# Comparing minibinder mutants against the UPF0435 protein OXB_0259

The target is the UPF0435 protein OXB_0259 from Bacillales.

Target sequence: MDLSKPSPENVTFMIEQIKEKLRMVNVDAMRAENFSTSQYEDLHDMYQLVMKRNNITPNEMQAIAAELGSLRK

Starting binder sequence: SLSGLPDKEVLAMLLVAARNKDLAAVARIAIKYAGENAMKYVREALSLAGIEDEGVVELIRFAVKRVKRERRARGEEVEEDEEDIANQ

The two are predicted to dock like this:
């Protein structure tokens, strides 16, 4: 899995991994189809930030969700 | 912005936004009033709010970078405090 190159498949992978780690099931706003490659660099940076953390606090979860919401468009 | 603006006033605005968990407000206030010291004031405000989650700081840095990118896309001049690093 080479995430350095923008692709719809990589966008889907990153979104699903973030949802799994945050346990954000049944959140329509976080469906992978709502994200495109147009903001890939920001999404990839967000993915790396989320995946490197072992414990995600409630404050961090709120912040991640808000920033992901800004990246949908 | 007025560089002579008391740091305490800027910090107070950031503190209120941080306690409300309003990352967009934190980013906007930091860009508007703290200029090249945006993340310095953000870190101080979060510490005063009792928010020491390292991930929150990184996410606010993300929001600041995104807002600056959006302003440049609209043709606005954005101060280059990160590139310039006038705090040498």
């Amino acid at each position: 899995m080479d995430l350095s190159k923008p692709s719809p498949e990589n966008v889907t992978f990153m979104i699903e991994q973030i949802k799994e780690k945050l346990r954000m099931v049944n959140v329509d706003a976080m469906r992978a189809e709502n994200f495109s490659t147009s903001q890939y660099e920001d999404l990839h940076d967000m993915y790396q930030l989320v995946m490197k953390r072992n414990n995600i606090t409630p404050n961090e979860m709120q912040a991640i969700a808000a920033e992901l919401g800004s990246l949908r468009k | 912005s007025l560089s002579g603006l008391p740091d305490k006033e800027v910090l107070a605005m950031l503190l209120v936004a941080a306690r409300n968990k309003d990352l967009a407000a934190v980013a906007r206030i930091a860009i508007k009033y703290a200029g090249e010291n945006a993340m310095k004031y953000v870190r101080e405000a979060l510490s005063l709010a009792g928010i020491e989650d390292e991930g929150v700081v990184e996410l606010i840095r993300f929001a600041v970078k995104r807002v600056k990118r959006e302003r440049r896309a609209r043709g606005e001049e954005v101060e280059e405090d990160e590139e310039d690093i006038a705090n040498q």

All structures here are predicted, and every binding outcome is computed from them rather than measured.

## The polar rim

The first mutant changes binder Lys21 to Gly, removing a loop side chain that rests against target Asn59. The prediction: essentially no change in binding. Gly21 only grazes target Gln62 and Ala66, so the lysine's contact probably adds little in this background. The starting design remains the current lead.

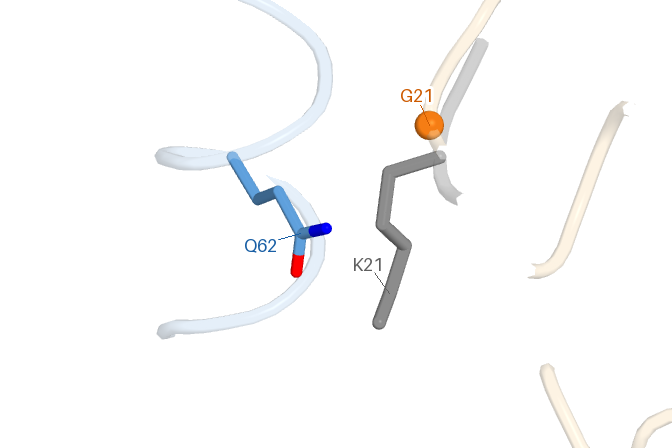
Lys21 to Gly near target Gln62, with the old binder laid onto the new pose (old side chain gray, new one orange, target residues blue). Dashes in these pictures mark polar contacts in a single prediction; only those that persist from model to model count as bonds in the text.

Next is Arg66 to Asn in binder helix 4, where the arginine lies against target Glu67 and Ser70 and forms a salt bridge with Glu67. Owing to this mutation, the complex is predicted to weaken. The mutant cannot be placed reliably on the target, but a short, neutral amide would plausibly lack both the reach and the charge to pair with Glu67. Arg66 stays.

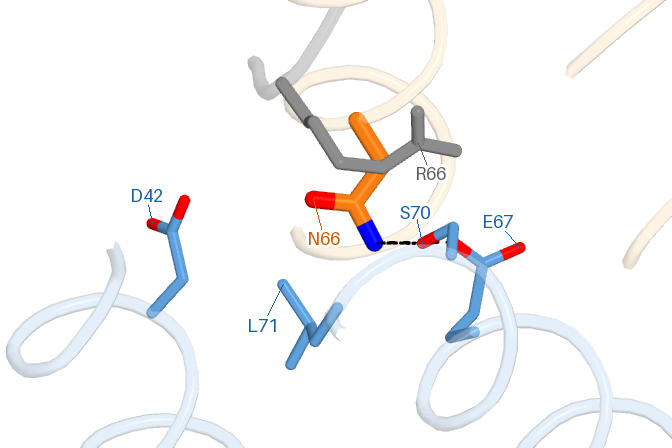
Arg66 to Asn, shown with target Asp42, Glu67, Ser70 and Leu71.

Binder Asp53 to Tyr replaces a loop residue that hydrogen bonds to target Thr57 and Asn59 and touches Glu60. Introducing the tyrosine is expected to lower binding. Its bound position is too uncertain to read contacts from, though a bulky ring seems a poor substitute for a compact hydrogen bond acceptor. The current lead keeps Asp53.

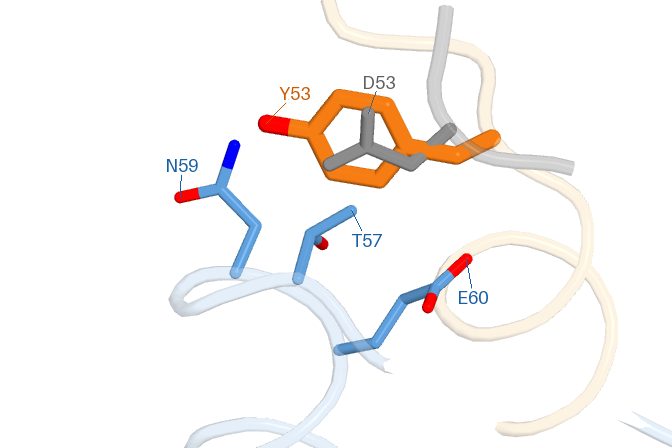
Asp53 to Tyr, with the mutant laid onto the earlier design's pose beside target Thr57, Asn59 and Glu60.

## The patch around target Ala63 and its borders

Leu59 to Val shortens a side chain in binder helix 4 that contacts target Met46, Leu49, Glu60, Ala63 and Ile64. The result is a better predicted binder. Val59 keeps target Leu49, Ala63 and Ile64, gives up Met46 and Glu60, and picks up Glu67. This largely hydrophobic patch may be shallow enough that a compact side chain lets the helix settle more comfortably. The mutant becomes the current lead.

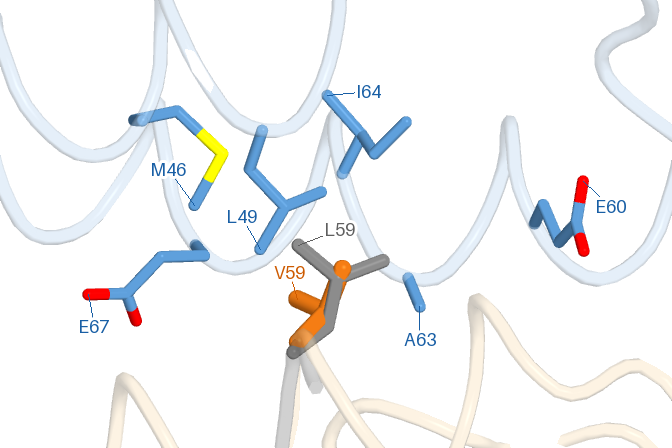
Leu59 to Val among target Met46, Leu49, Glu60, Ala63, Ile64 and Glu67.

In binder helix 2, Leu23 to Phe alters a residue that touches target Ala63. With this mutation, the modelled complex strengthens. Phe23 extends across target Asn59, Gln62 and Ala63, and its broad ring probably covers this stretch of helix more fully. Elsewhere, binder Lys21 gains a hydrogen bond to target Asn59, while binder Arg66 gains a salt bridge to target Asp42 and a hydrogen bond to Ser70. Phe23 joins Val59 in the current lead.

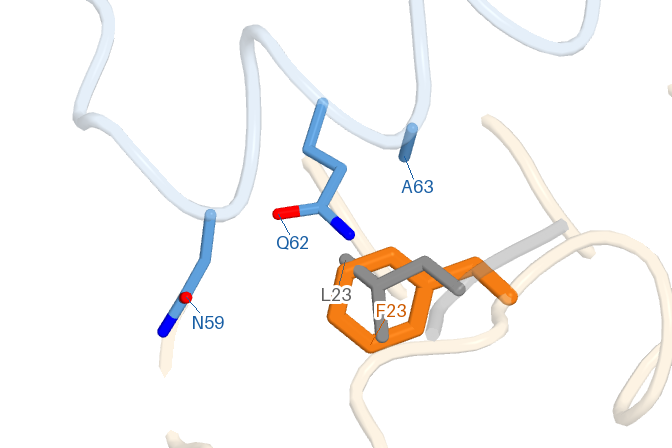
Leu23 to Phe beside target Asn59, Gln62 and Ala63.

Gly55 to Asp adds a side chain where the backbone of binder helix 4 hydrogen bonds to target Glu60. Introducing it is predicted to leave binding about the same. Asp55 preserves the backbone bond, touches target Leu49 and forms a salt bridge with target Arg53, but it also brings negative charge close to Glu60. Attraction and repulsion may roughly cancel. The current lead retains Gly55.

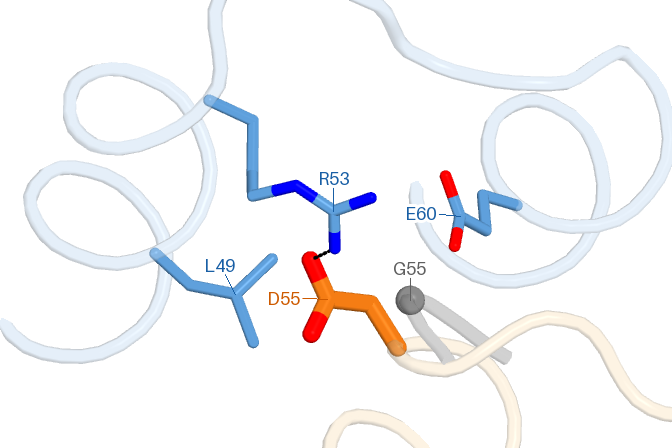
Gly55 to Asp, shown with target Leu49, Arg53 and Glu60.

Binder Phe23 to Met puts a flexible chain in place of the ring covering target Asn59, Gln62 and Ala63. The computed outcome: a worse binder. Met23 reaches only Ala63, as leucine did, which supports the idea that the ring's breadth matters. Binder Arg66 also loses its bonds to target Asp42 and Ser70, although binder Arg69 gains a salt bridge with target Glu41. Phe23 stays.

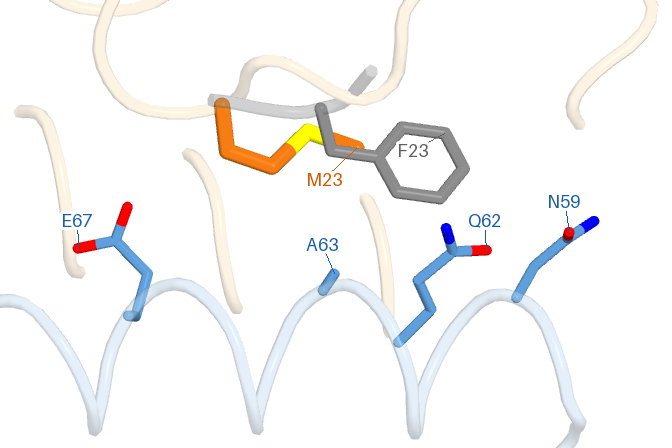
Phe23 to Met beside target Asn59, Gln62, Ala63 and Glu67.

Binder Asp53 to Tyr is now tested with Phe23 and Val59 in place. Here the aspartate hydrogen bonds to target Thr57 and Asn59 and sits near the like charge of Glu60. Owing to the swap, the predicted complex weakens. Tyr53 merely leans on Asn59, without either hydrogen bond. Those bonds appear to be worth more than relief from the nearby negative charge, and the mutant is set aside.

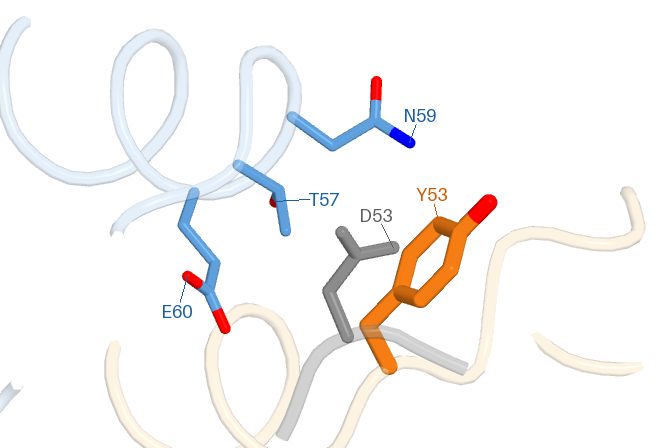
Asp53 to Tyr, shown with target Thr57, Asn59 and Glu60.

Binder Gly55 to Lys places a long, positive side chain at the backbone contact with target Glu60. Introducing it is expected to lower binding sharply. Lys55 touches target Arg53 and Glu60, and its backbone bond moves to Arg53, while binder Asp53 loses its hydrogen bond to target Asn59. Since aspartate is tolerated at position 55, the likely trouble is lysine's length, or its charge beside Arg53, unsettling the adjoining loop. Gly55 is retained.

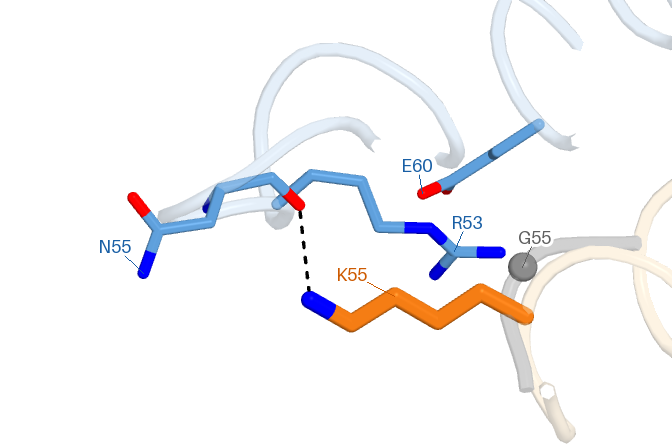
Gly55 to Lys near target Arg53, Asn55 and Glu60.

One mutant combines binder Val56 to Ala with Val59 to Thr. Val56 rests on target Asn59 and Glu60, and Val59 on target Leu49, Ala63, Ile64 and Glu67. Together they give a far worse predicted binder. Ala56 holds on to just Asn59, and Thr59 to just Ala63 and Ile64. Trimming one side chain and placing a hydroxyl against a greasy surface could both be costly, but their effects cannot be separated. Both valines stay.

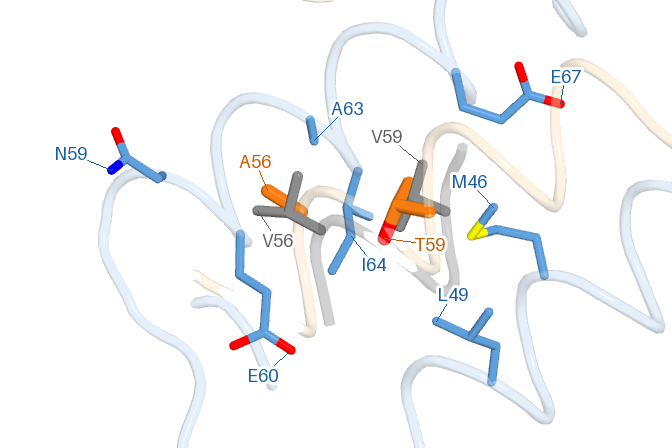
Val56 to Ala and Val59 to Thr, with target Met46, Leu49, Asn59, Glu60, Ala63, Ile64 and Glu67.

Another pairs binder Phe23 to Leu with Asp53 to Ser, changing the ring over target Asn59, Gln62 and Ala63 along with the hydrogen bond partner of target Thr57 and Asn59. With both mutations, the modelled complex weakens greatly. Leu23 touches only Ala63, and Ser53 hydrogen bonds to target Glu60 instead. The earlier comparison of leucine with phenylalanine suggests that position 23 explains some of the drop, while serine's share is unknown. Neither mutation is kept.

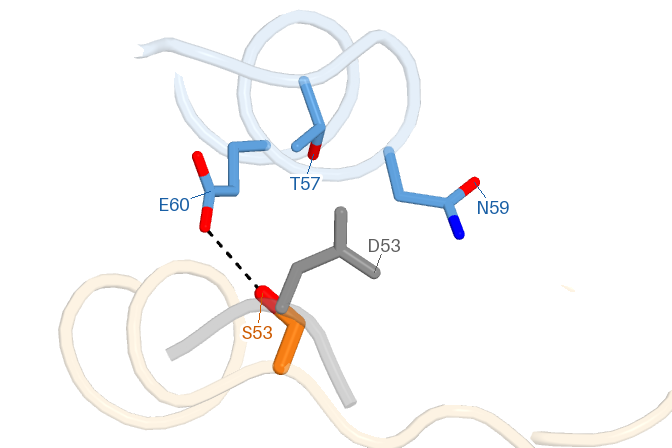
Asp53 to Ser beside target Thr57, Asn59 and Glu60.

## Helix 4 opposite target Asp42 and Met46

Binder Arg66 to Gln replaces a residue that now forms salt bridges with target Asp42 and Glu67, hydrogen bonds to Gln39 and Ser70, and touches Leu71. Introducing glutamine is predicted to lower binding by a large margin. As with asparagine, no trustworthy bound arrangement emerges. Both neutral amides fall short, which suggests that this acidic area needs arginine's charge, its reach or both. Arg66 remains.

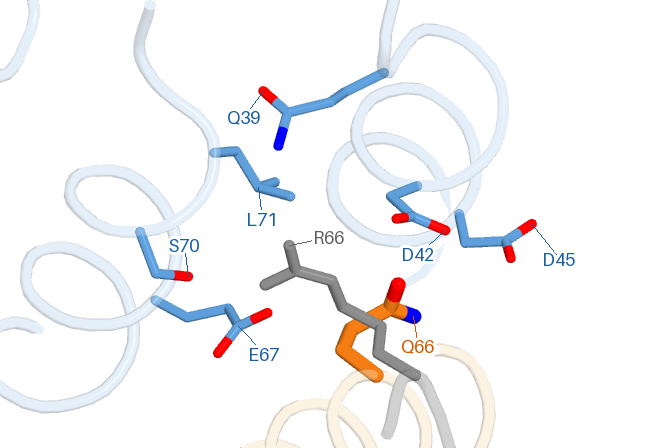
Arg66 to Gln among target Gln39, Asp42, Asp45, Glu67, Ser70 and Leu71.

Binder Ile60 to Met and Phe62 to Val come together. Ile60 has no consistent contact with the target, whereas Phe62 lies against target Asp42, Asp45, Met46, Glu67 and Leu71. The prediction for the pair: a better binder.

Met60 likewise makes no lasting contact, and Val62 touches only target Asp45 and Met46. Elsewhere, binder Ile51 meets target Asn59, binder Val56 reaches target Ala63, and binder Glu58 forms a salt bridge with target Arg53. Losses include binder Phe23's contact with target Asn59 and binder Arg66's bridge to target Asp42. Removing the ring may let helix 4 seat differently, or Met60 may adjust the binder's own packing, so neither mutation gets sole credit. Both enter the current lead.

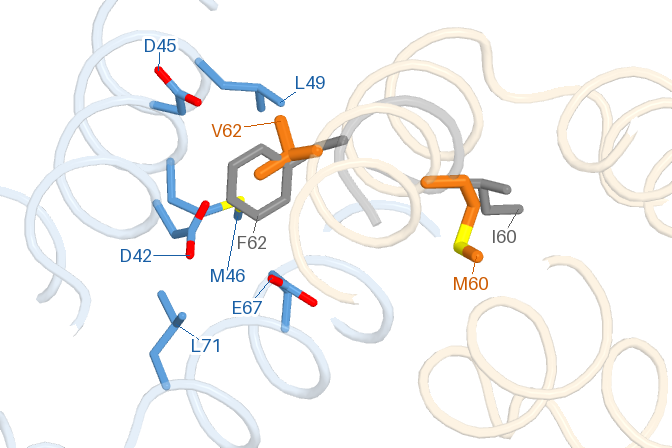
Ile60 to Met and Phe62 to Val, with target Asp42, Asp45, Met46, Leu49, Glu67 and Leu71.

Binder Val62 to Tyr changes only the residue resting on target Asp45 and Met46. Owing to this mutation, the complex is expected to weaken. Tyr62 spreads over target Asp42, Asp45, Met46, Leu49 and Glu67 and hydrogen bonds to the backbone of Asp42. However, binder Lys21, Ile51 and Glu58 lose their packing against target Gln62, Asn59 and Leu49, respectively. A large ring here seems to gain local contact at the expense of the wider fit. Val62 stays.

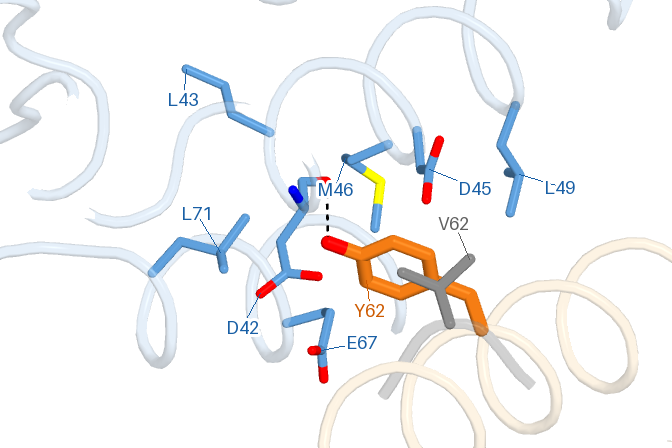
Val62 to Tyr among target Asp42, Leu43, Asp45, Met46, Leu49, Glu67 and Leu71.

## The center and outskirts of the interface

Glu36 to Lys reverses a charge in a binder loop that has no persistent contact with the target. Introducing it leaves predicted binding about where it was. Lys36 does not engage the target either, which probably explains why its charge matters so little. The current lead is unchanged.

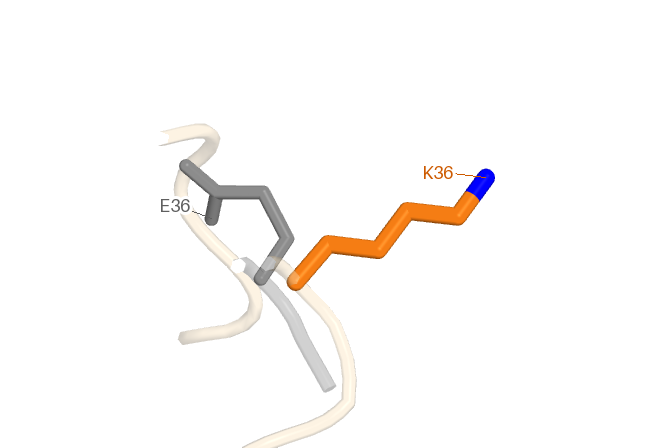
Glu36 to Lys, with no target residue close enough to be drawn.

Binder Val59 to Met lengthens the side chain that, in the current lead, sits against target Met46, Leu49, Ala63, Ile64 and Glu67. The modelled result: a worse binder. Met59 touches the same residues, so the contacts alone do not explain the drop. Valine outranks both leucine and methionine here, which points to limited room for a longer side chain. Val59 is kept.

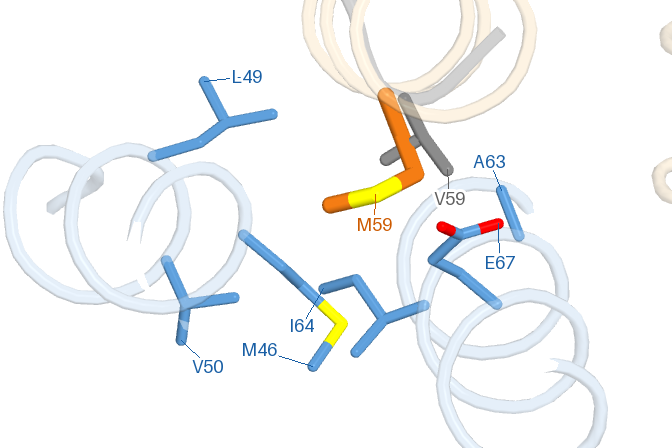
Val59 to Met among target Met46, Leu49, Val50, Ala63, Ile64 and Glu67.

Farther along binder helix 4, Arg69 to Lys swaps the salt bridge partner of target Asp42. With this mutation, the complex is predicted to hold about as well as before. Lys69 pairs with target Glu41 as well as Asp42. Either positive side chain appears to serve, and the added bridge may be worth little because water competes for such charges. Arg69 stays in the current lead.

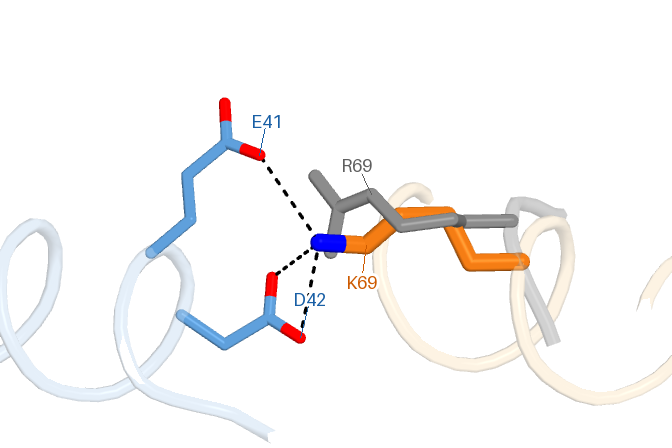
Arg69 to Lys beside target Glu41 and Asp42.

In binder helix 2, Ala24 to Gly removes a methyl group that just brushes target Ala66 and Ser70. Introducing glycine is expected to leave binding essentially intact. Gly24 has no regular contact with the target, suggesting that the alanine's light touch contributes little. The mutation is not carried forward.

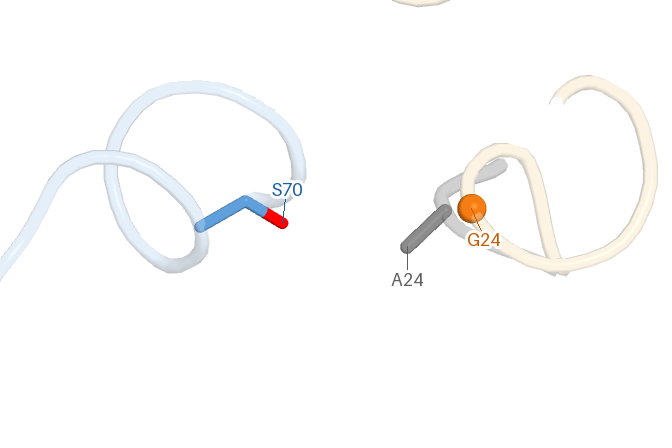
Ala24 to Gly near target Ser70.

Binder Ala24 to Ser adds a hydroxyl at the same glancing contact with target Ala66 and Ser70. The computed outcome: no appreciable change in binding. Ser24 skims the same residues without forming a hydrogen bond to them, so this position seems indifferent among the small residues tested. Ala24 remains.

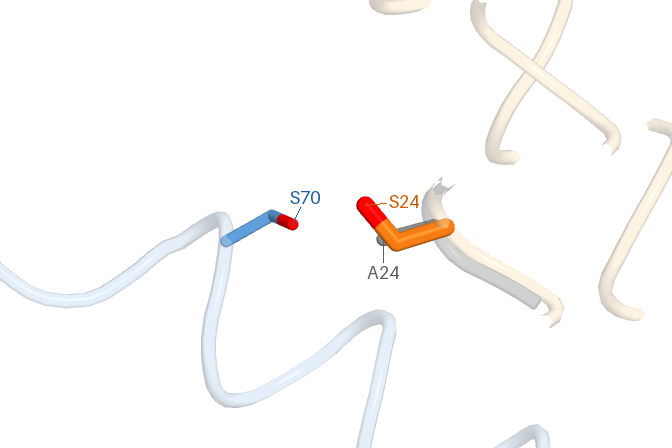
Ala24 to Ser near target Ser70.

## The whole interface

The best design overall carries Leu23 to Phe, Leu59 to Val, Ile60 to Met and Phe62 to Val. It is predicted to bind far better than the starting design, and its interface is modelled with confidence.

Final binder sequence: SLSGLPDKEVLAMLLVAARNKDFAAVARIAIKYAGENAMKYVREALSLAGIEDEGVVEVMRVAVKRVKRERRARGEEVEEDEEDIANQ

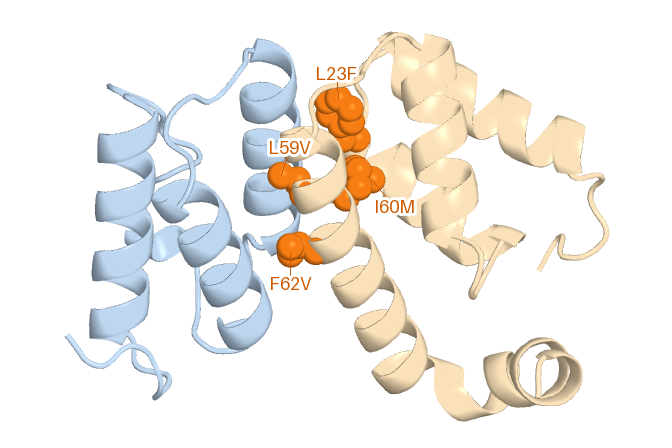
The whole final complex, with the target pale blue, the binder pale orange and the side chains that differ from the start as orange spheres.

Against this target, the predictions favor compact hydrophobic side chains along binder helix 4. Val59 sits on the patch around target Met46, Leu49, Ala63 and Ile64, flanked by binder Val56 and Val62, the latter tested only alongside Met60. Binder position 23 prefers a broad aromatic ring over target Gln62 and Ala63.

Around that center, the predictions favor binder Asp53 for hydrogen bonds to target Thr57 and Asn59, and glycine or aspartate at position 55 to preserve the backbone bond to target Glu60. Binder Arg66 supplies a long, positive partner for target Glu67. Binder Lys65, which is never varied, pairs with target Asp45, and either arginine or lysine at position 69 pairs with target Asp42. Binder positions 21, 24 and 36 tolerate the mutations tested.

The binder residues to avoid, according to the predictions, are leucine or methionine at 23 and 59, tyrosine at 53 and 62, lysine at 55, and neutral amides at 66, along with the combinations of Ala56 with Thr59 and Leu23 with Ser53.